Mutations in a nanobody designed against glyoxalase I

The target was glyoxalase I from Gammaproteobacteria, possibly a single domain of it: MKTSDPQENAVKKLLSELEVELRRQNLWESAPPSSHQLSSTEPFCVDTLSLPQWLQWIFIPRIKAIMDGGGVLPSNCEIAPYAEQVLPEVPEYTDRVQNLIEKIDTKLS

The starting binder was a 115-residue nanobody (VHH): QVQLVESGGGLVQAGGSLRLSCAASGFSISLYTMYWYRQAPGKEREWVAAIDPDGEYTEYADSVKGRFTISRDNAKNTVYLQMNSLKPEDTAVYYCYVPRDSQYWGQGTQVTVSA

The predicted pose of the binder on its target:
């Protein structure tokens, strides 16, 4: 029986909180981006997706899939420095999303 | 392998009801937001409904609000779409979808609503 990994449990909780916060701020989308947008090879899909889109459609599902499969969680994601640059362009409530991103980076370091 | 299999489609008269199921295998749906889409002949695939991992949040396209209900049973690894007051414009292939490590689509189930 696999007992809870403290890192995994912390990450699962933070991802759930991030999903809730993105919904509260009306940053959670109903329809997926195009397959072209989702196929970007740039870091954070910076050329095709906003950061909230990247979190919703790429990052959160990928981390969940890694944990489901028993894989090694990534390290040194450095999402928080990128978020500091781009979230000011997203109106109001971004400091809560930034805070959650910082916590996620810390747990993934 | 990750697989989504839709079922429950068929021919129904306008005003009738159908319940679609999406059975997932190869992963547990309990961590993921699950989606229903549909595609009518000659049209682009369009979003219908979404439900978050614990069922707390549901969202619907305006065209189906009040008539369709998305639900999930994580223990059965299945998502449902209850479709009431069906209209001919609801005729489409209905697809289950999950964004995960990749974008996974089911094969679809045909719903045909006759006048």

The site comprised target residues Glu19, Arg23, Ser35, Leu38, Trp57, Pro61, Arg62, Lys64, Ala65 and Asp68 in helices, and Ser30, Ala31 and Pro32 in a loop. All structures and effects on binding were computed, and none was measured. Residues were numbered sequentially along each chain, not by an antibody scheme. Each design added one binder mutation to the parent, meaning the best design up to that point. The starting nanobody could not be placed on the target with confidence.

Design 1. The CDR3 mutation p.Asp101Lys was predicted to weaken binding. Neither version had a reliable pose, so contacts could not explain the effect of reversing this charge. The starting sequence remained the parent.

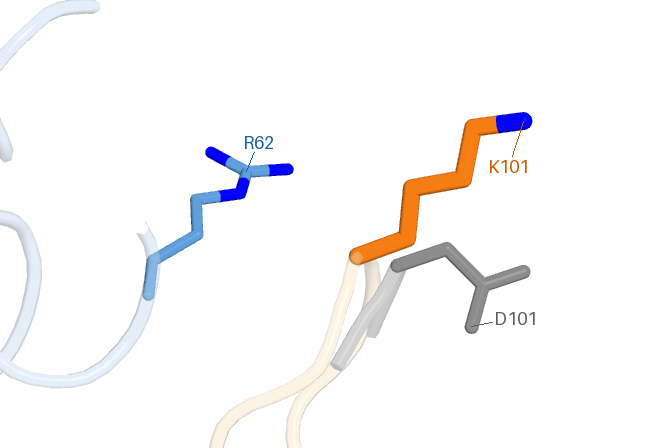
p.Asp101Lys near target Arg62, with the old binder laid onto the new pose, the old side chain in gray, the new one in orange and target residues in blue. Each close-up shows one of several predicted models, with close polar atoms joined by dashes; the text follows the consensus of the predictions, so the two can differ.

Design 2. With p.Gln103Glu in CDR3, predicted affinity increased. A well-defined pose now emerged, in which Glu103 hydrogen-bonded to target Ser35 and packed against that serine and Leu38. A carboxylate accepts hydrogen bonds more strongly than an amide, which may have helped anchor the loop at the serine. This design became the parent.

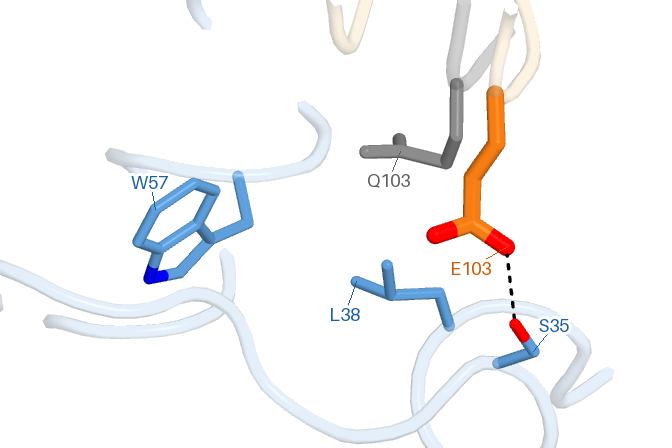
p.Gln103Glu with target Ser35, Leu38 and Trp57.

Design 3. The p.Pro99Leu variant, also in CDR3, outperformed the parent in silico. Pro99 had rested against target Trp57, whereas Leu99 reached both Trp57 and Leu38. Binder Tyr35 also gained a contact with target Pro32. The longer, branched side chain probably filled this hydrophobic patch more completely. The mutation was carried forward.

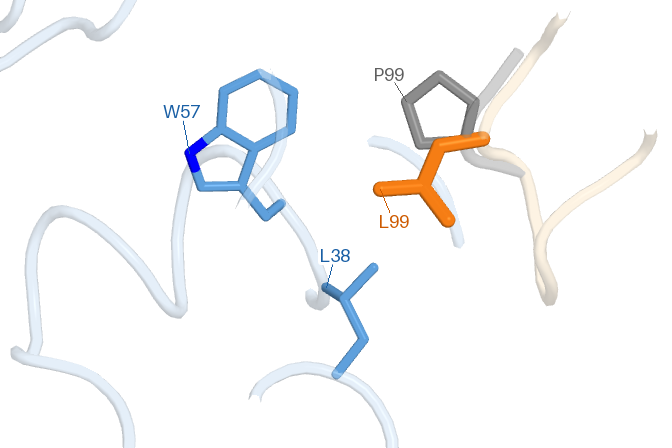
p.Pro99Leu with target Leu38 and Trp57.

Design 4. The mutation p.Glu103Gly in CDR3 was expected to hurt binding severely. It removed the side chain that had hydrogen-bonded to target Ser35 and lain against Leu38, and the binder's placement became uncertain. Together with design 2, this suggested that the glutamate helped fix the pose. Glu103 was retained.

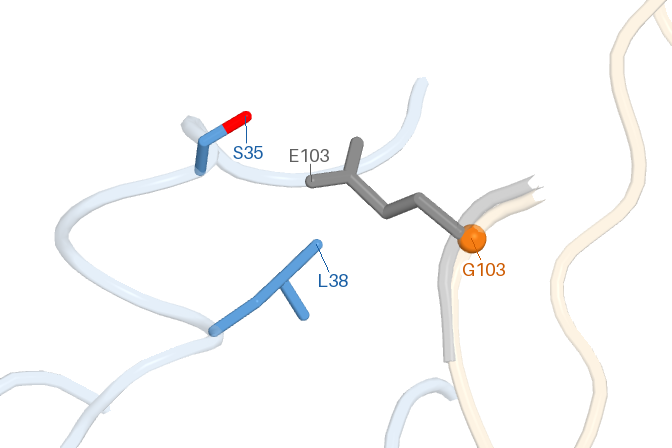
p.Glu103Gly laid onto the parent's pose, with target Ser35 and Leu38.

Design 5. For p.Arg100Glu in CDR3, predicted affinity decreased sharply. Arg100 had formed a salt bridge with target Asp68 and packed against Ala65, but the variant had no dependable pose. The charge reversal presumably turned attraction to Asp68 into repulsion. The parent was unchanged.

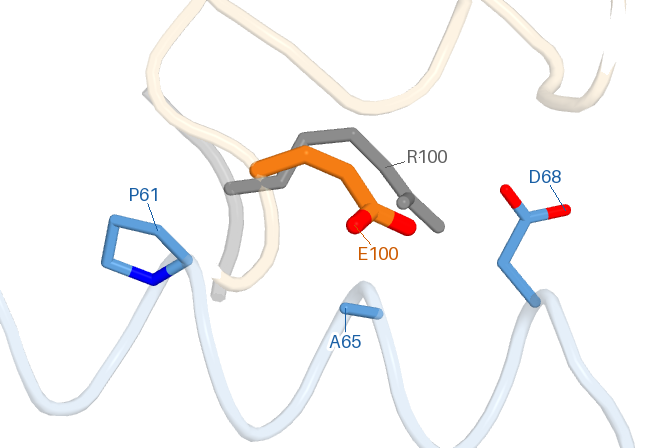
p.Arg100Glu laid onto the parent's pose, with target Pro61, Ala65 and Asp68.

Design 6. The CDR3 variant p.Asp101Thr was expected to be a much weaker binder. Asp101 had only grazed target Pro61, Arg62 and Ala65, and Thr101 kept just the light touch on Ala65. Such marginal contacts hardly accounted for the loss. Since both lysine and threonine fared worse, a negative charge near target Arg62 may have been useful, although no salt bridge was seen. Asp101 stayed.

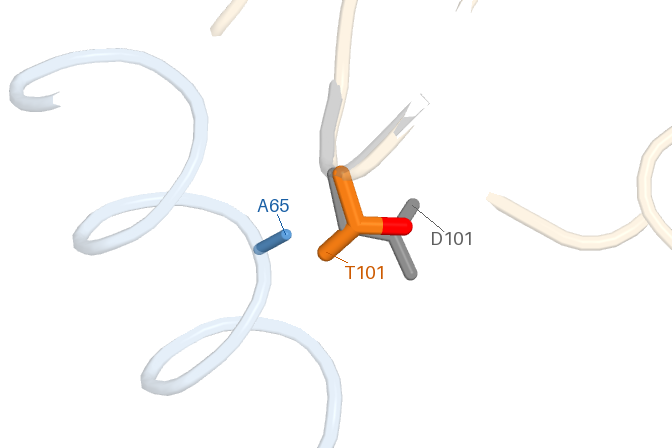
p.Asp101Thr with target Ala65.

Design 7. In CDR1, p.Ser28Gln underperformed in silico. Serine and glutamine both merely brushed target Asp68, so the longer side chain gained nothing visible, and the contacts left the decline unexplained. The mutation was discarded.

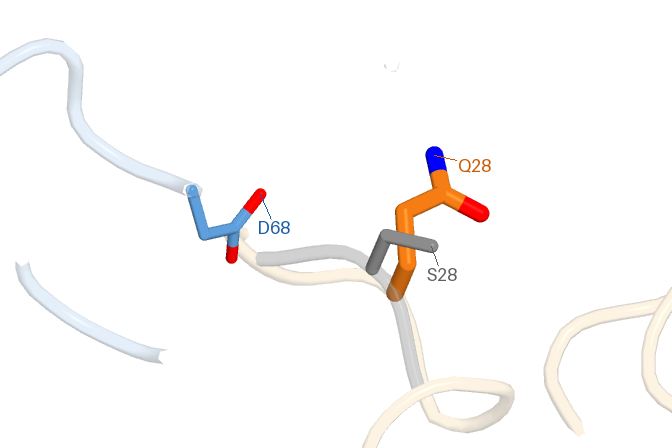
p.Ser28Gln with target Asp68.

Design 8. The mutation p.Tyr35Asp in CDR1 was predicted to weaken binding greatly. The tyrosine had packed against target Pro32 and Trp57. The aspartate gave up that packing and formed a salt bridge with target Arg23, while binder Glu103 no longer packed against target Ser35. The new ion pair apparently could not make up for the lost nonpolar contact. The parent kept its tyrosine.

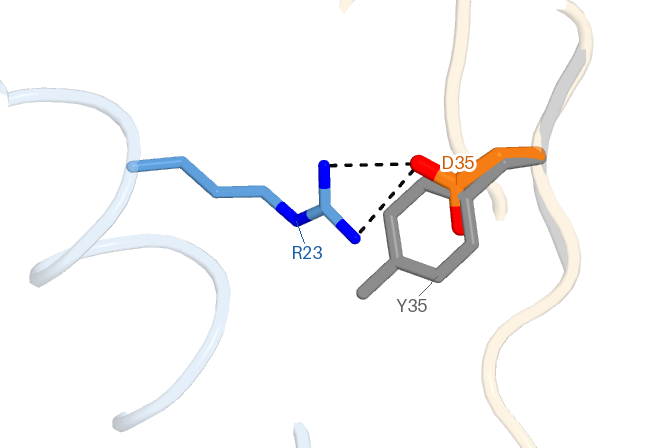
p.Tyr35Asp with target Arg23, the old binder laid onto the new pose.

Design 9. With p.Tyr35Arg at the same CDR1 position, predicted affinity decreased. Arginine still lay against target Trp57 but lost Pro32. Its long side chain and flat guanidinium group can pack on an aromatic ring, which may explain why it cost less than aspartate, but it seemed a poor substitute for a ring of the binder's own. It was not adopted.

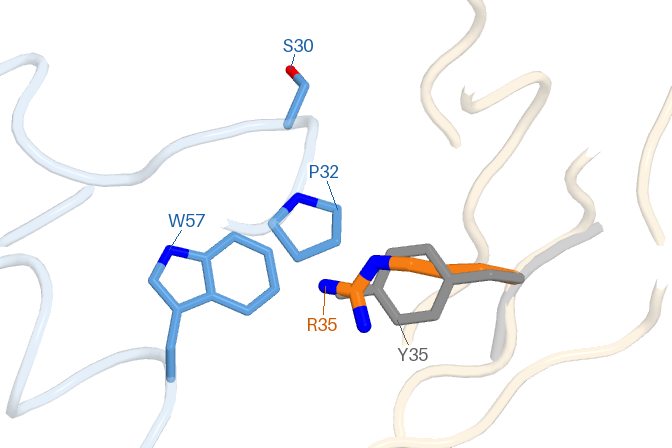
p.Tyr35Arg with target Ser30, Pro32 and Trp57.

Design 10. The CDR3 mutation p.Tyr97Phe was expected to hurt binding. Tyr97 had packed against target Pro32, whereas phenylalanine scarcely reached it. The hydroxyl may have extended the contact or helped position the ring, though it made no identified hydrogen bond to the target. Tyr97 was retained.

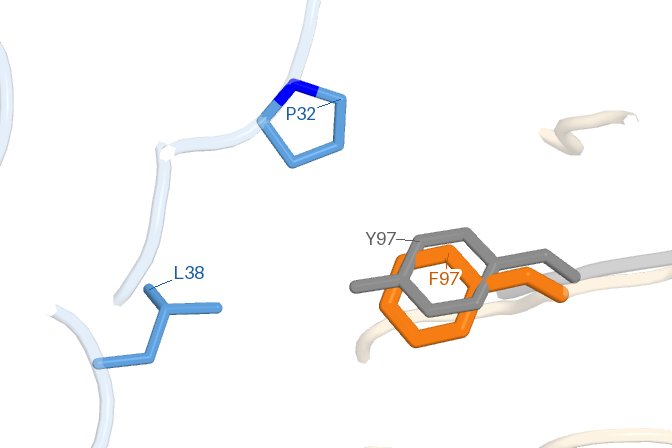
p.Tyr97Phe with target Pro32 and Leu38.

Design 11. The p.Phe27Tyr variant in CDR1 was expected to be a weaker binder. Either ring made only glancing contact with target Asp68, so the interface offered no explanation for the cost of the added hydroxyl. The parent stood.

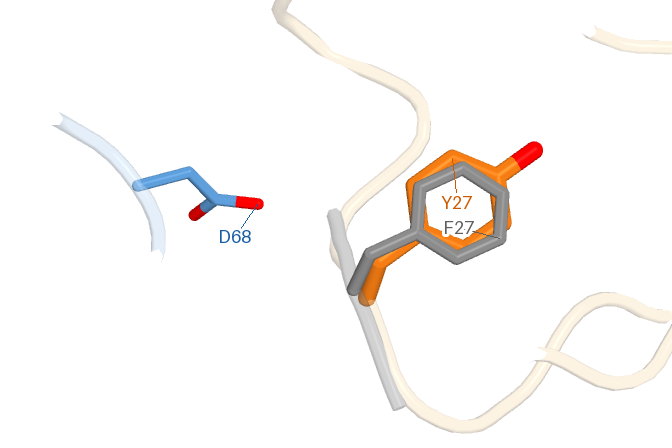
p.Phe27Tyr with target Asp68.

Design 12. In CDR2, p.Gly55Ala was predicted to strengthen binding. Neither residue had a consistent contact with the target, so any benefit was presumably indirect. Alanine restricts the backbone more than glycine and may have steadied the loop. This design became the parent.

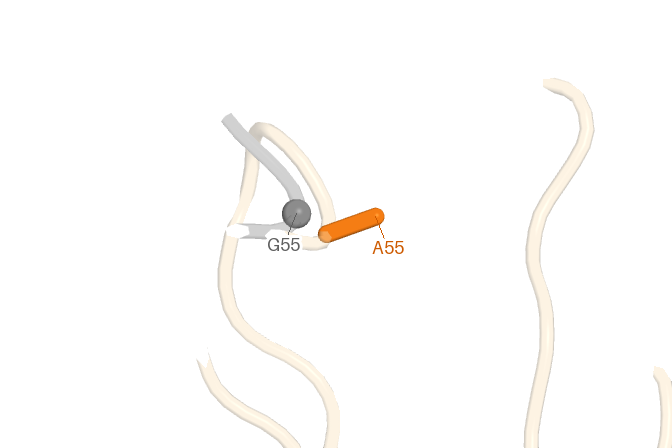
p.Gly55Ala, with no target residue close enough to be drawn.

Design 13. With p.Tyr35Phe in CDR1, predicted affinity increased. Phenylalanine packed against target Pro32 and Trp57 just as tyrosine had. Given the losses with aspartate and arginine, the likely reading was that this nonpolar patch suited an aromatic ring and had no use for a polar hydroxyl. The mutation was carried forward.

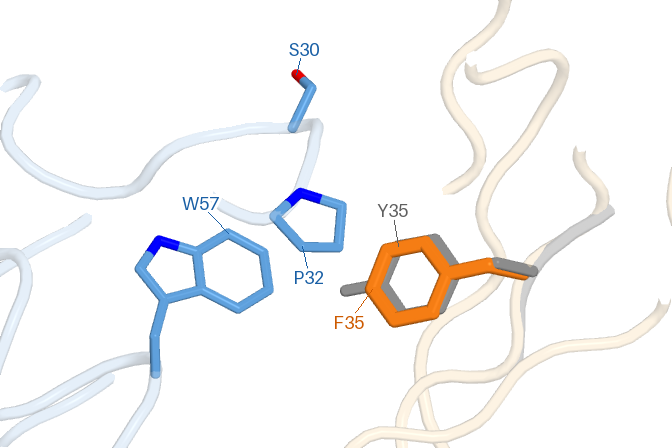
p.Tyr35Phe with target Ser30, Pro32 and Trp57.

Design 14. The CDR1 variant p.Phe27Asp underperformed by a wide margin in silico. Phe27 had no persistent target contact in this parent, yet replacing it left the pose unresolved. Because tyrosine had also been unfavorable, the nonpolar ring may have supported the shape of CDR1 from within. A negative charge near target Asp68 could have added to the penalty. Phe27 stayed.

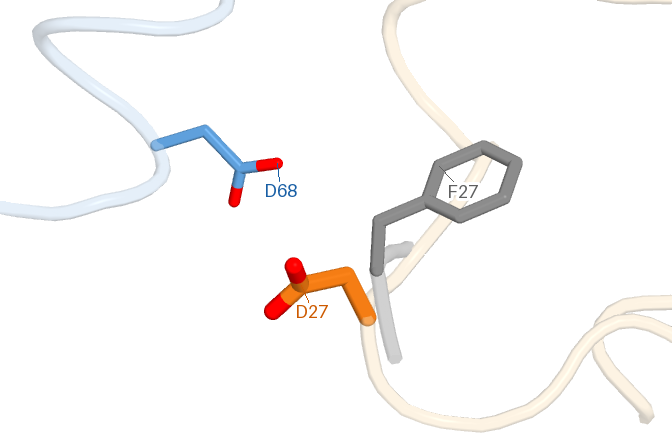
p.Phe27Asp laid onto the parent's pose, with target Asp68.

Design 15. The mutation p.Tyr32Leu in CDR1 was predicted to weaken binding substantially. Tyr32 had packed against target Lys64 and hydrogen-bonded to Asp68 and the backbone of Ala65. With leucine, the binder could no longer be placed reliably. Leucine offers neither a ring nor a hydroxyl, and this design could not separate their contributions. The mutation was dropped.

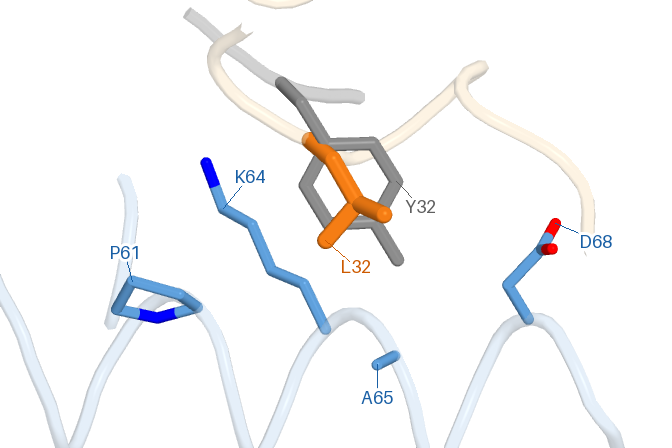
p.Tyr32Leu with target Pro61, Lys64, Ala65 and Asp68.

Design 16. For p.Tyr97Lys in CDR3, predicted affinity decreased steeply. Lysine made only faint contact with target Pro32, against which tyrosine had packed. Framework Trp47 of the binder picked up a contact with that proline, but binder Tyr32 lost its hydrogen bond to the backbone of target Ala65. A flexible, charged side chain probably fitted poorly here and let the interface shift. The parent was unchanged.

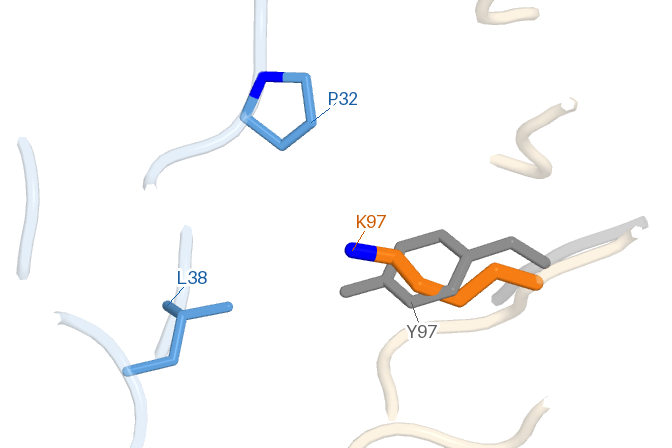
p.Tyr97Lys with target Pro32 and Leu38.

Design 17. The p.Phe35Leu variant in CDR1 was expected to be a weaker binder. Leucine kept the contact with target Pro32 but lost Trp57. Hydrophobicity alone thus seemed insufficient, since only the aromatic residues tried here had spanned both. Phe35 was retained.

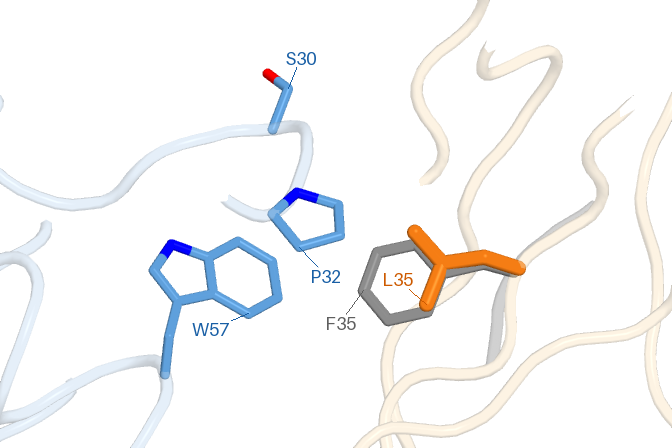
p.Phe35Leu with target Ser30, Pro32 and Trp57.

Design 18. In CDR2, p.Glu59Gln was expected to hurt binding considerably. Both residues packed against target Ser30, and a close approach of like charges between binder Asp52 and target Glu19 disappeared, which should if anything have been favorable. The contacts therefore did not explain the loss. Glu59 stayed.

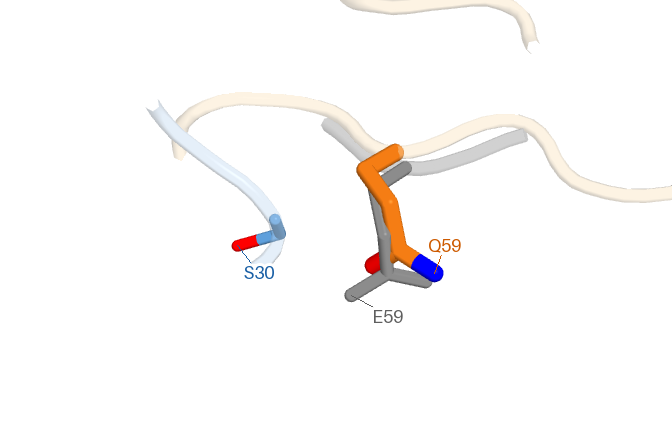
p.Glu59Gln with target Ser30.

Design 19. The CDR3 mutation p.Tyr97Met was predicted to weaken binding markedly. Methionine held no stable contact with the target, and binder Trp47 again moved against target Pro32. Phenylalanine had cost less than lysine or methionine, suggesting that the ring mattered most at this position and the hydroxyl added to it. The mutation was not kept.

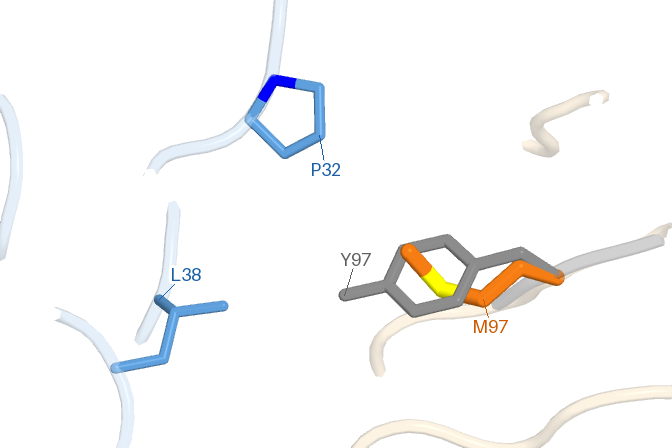
p.Tyr97Met with target Pro32 and Leu38.

The best design overall was design 13, which combined p.Tyr35Phe, p.Gly55Ala, p.Pro99Leu and p.Gln103Glu: QVQLVESGGGLVQAGGSLRLSCAASGFSISLYTMFWYRQAPGKEREWVAAIDPDAEYTEYADSVKGRFTISRDNAKNTVYLQMNSLKPEDTAVYYCYVLRDSEYWGQGTQVTVSA

It far outperformed the starting nanobody in silico, and its interface was predicted with confidence. Besides the contacts already described, binder Leu31 made a backbone hydrogen bond to target Lys64 and packed against Asp68. Binder Trp47 lay against target Ser30 and Ala31, and binder Tyr57 against target Arg23. Binder Asp52 remained close to the like-charged target Glu19. None of these binder positions was varied.

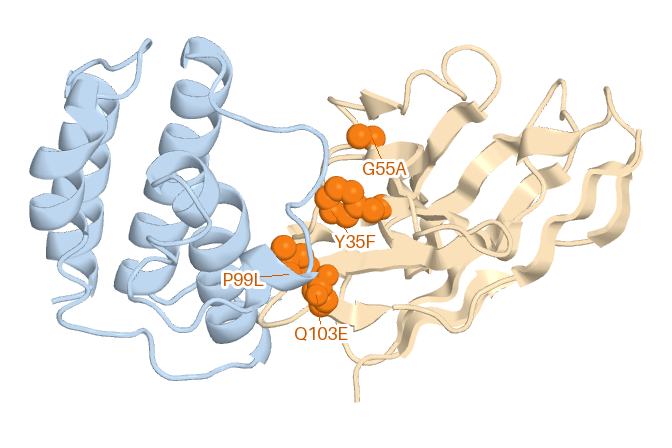
The final complex, with the target in pale blue, the binder in pale orange and the side chains that differ from the start as orange spheres.

For this target, the predictions favored a binder that covered the nonpolar patch of Pro32, Leu38 and Trp57 and made specific polar contacts around it. On the patch, they favored phenylalanine at binder position 35, tyrosine at 97 and leucine at 99. Around it, they favored glutamate at 103 to hydrogen-bond with target Ser35, arginine at 100 to pair with target Asp68, and tyrosine at 32 to engage target Lys64, Ala65 and Asp68. Binder Phe27, Ser28, Ala55, Glu59 and Asp101 were also preferred over the alternatives tried, for reasons the contacts did not establish. The predictions argued against charged or nonaromatic residues at 35 and 97, even when a new salt bridge formed, against acidic residues at 27 or 100 near target Asp68, and against removing the hydrogen-bonding side chains at 32 and 103 or the negative charges at 59 and 101.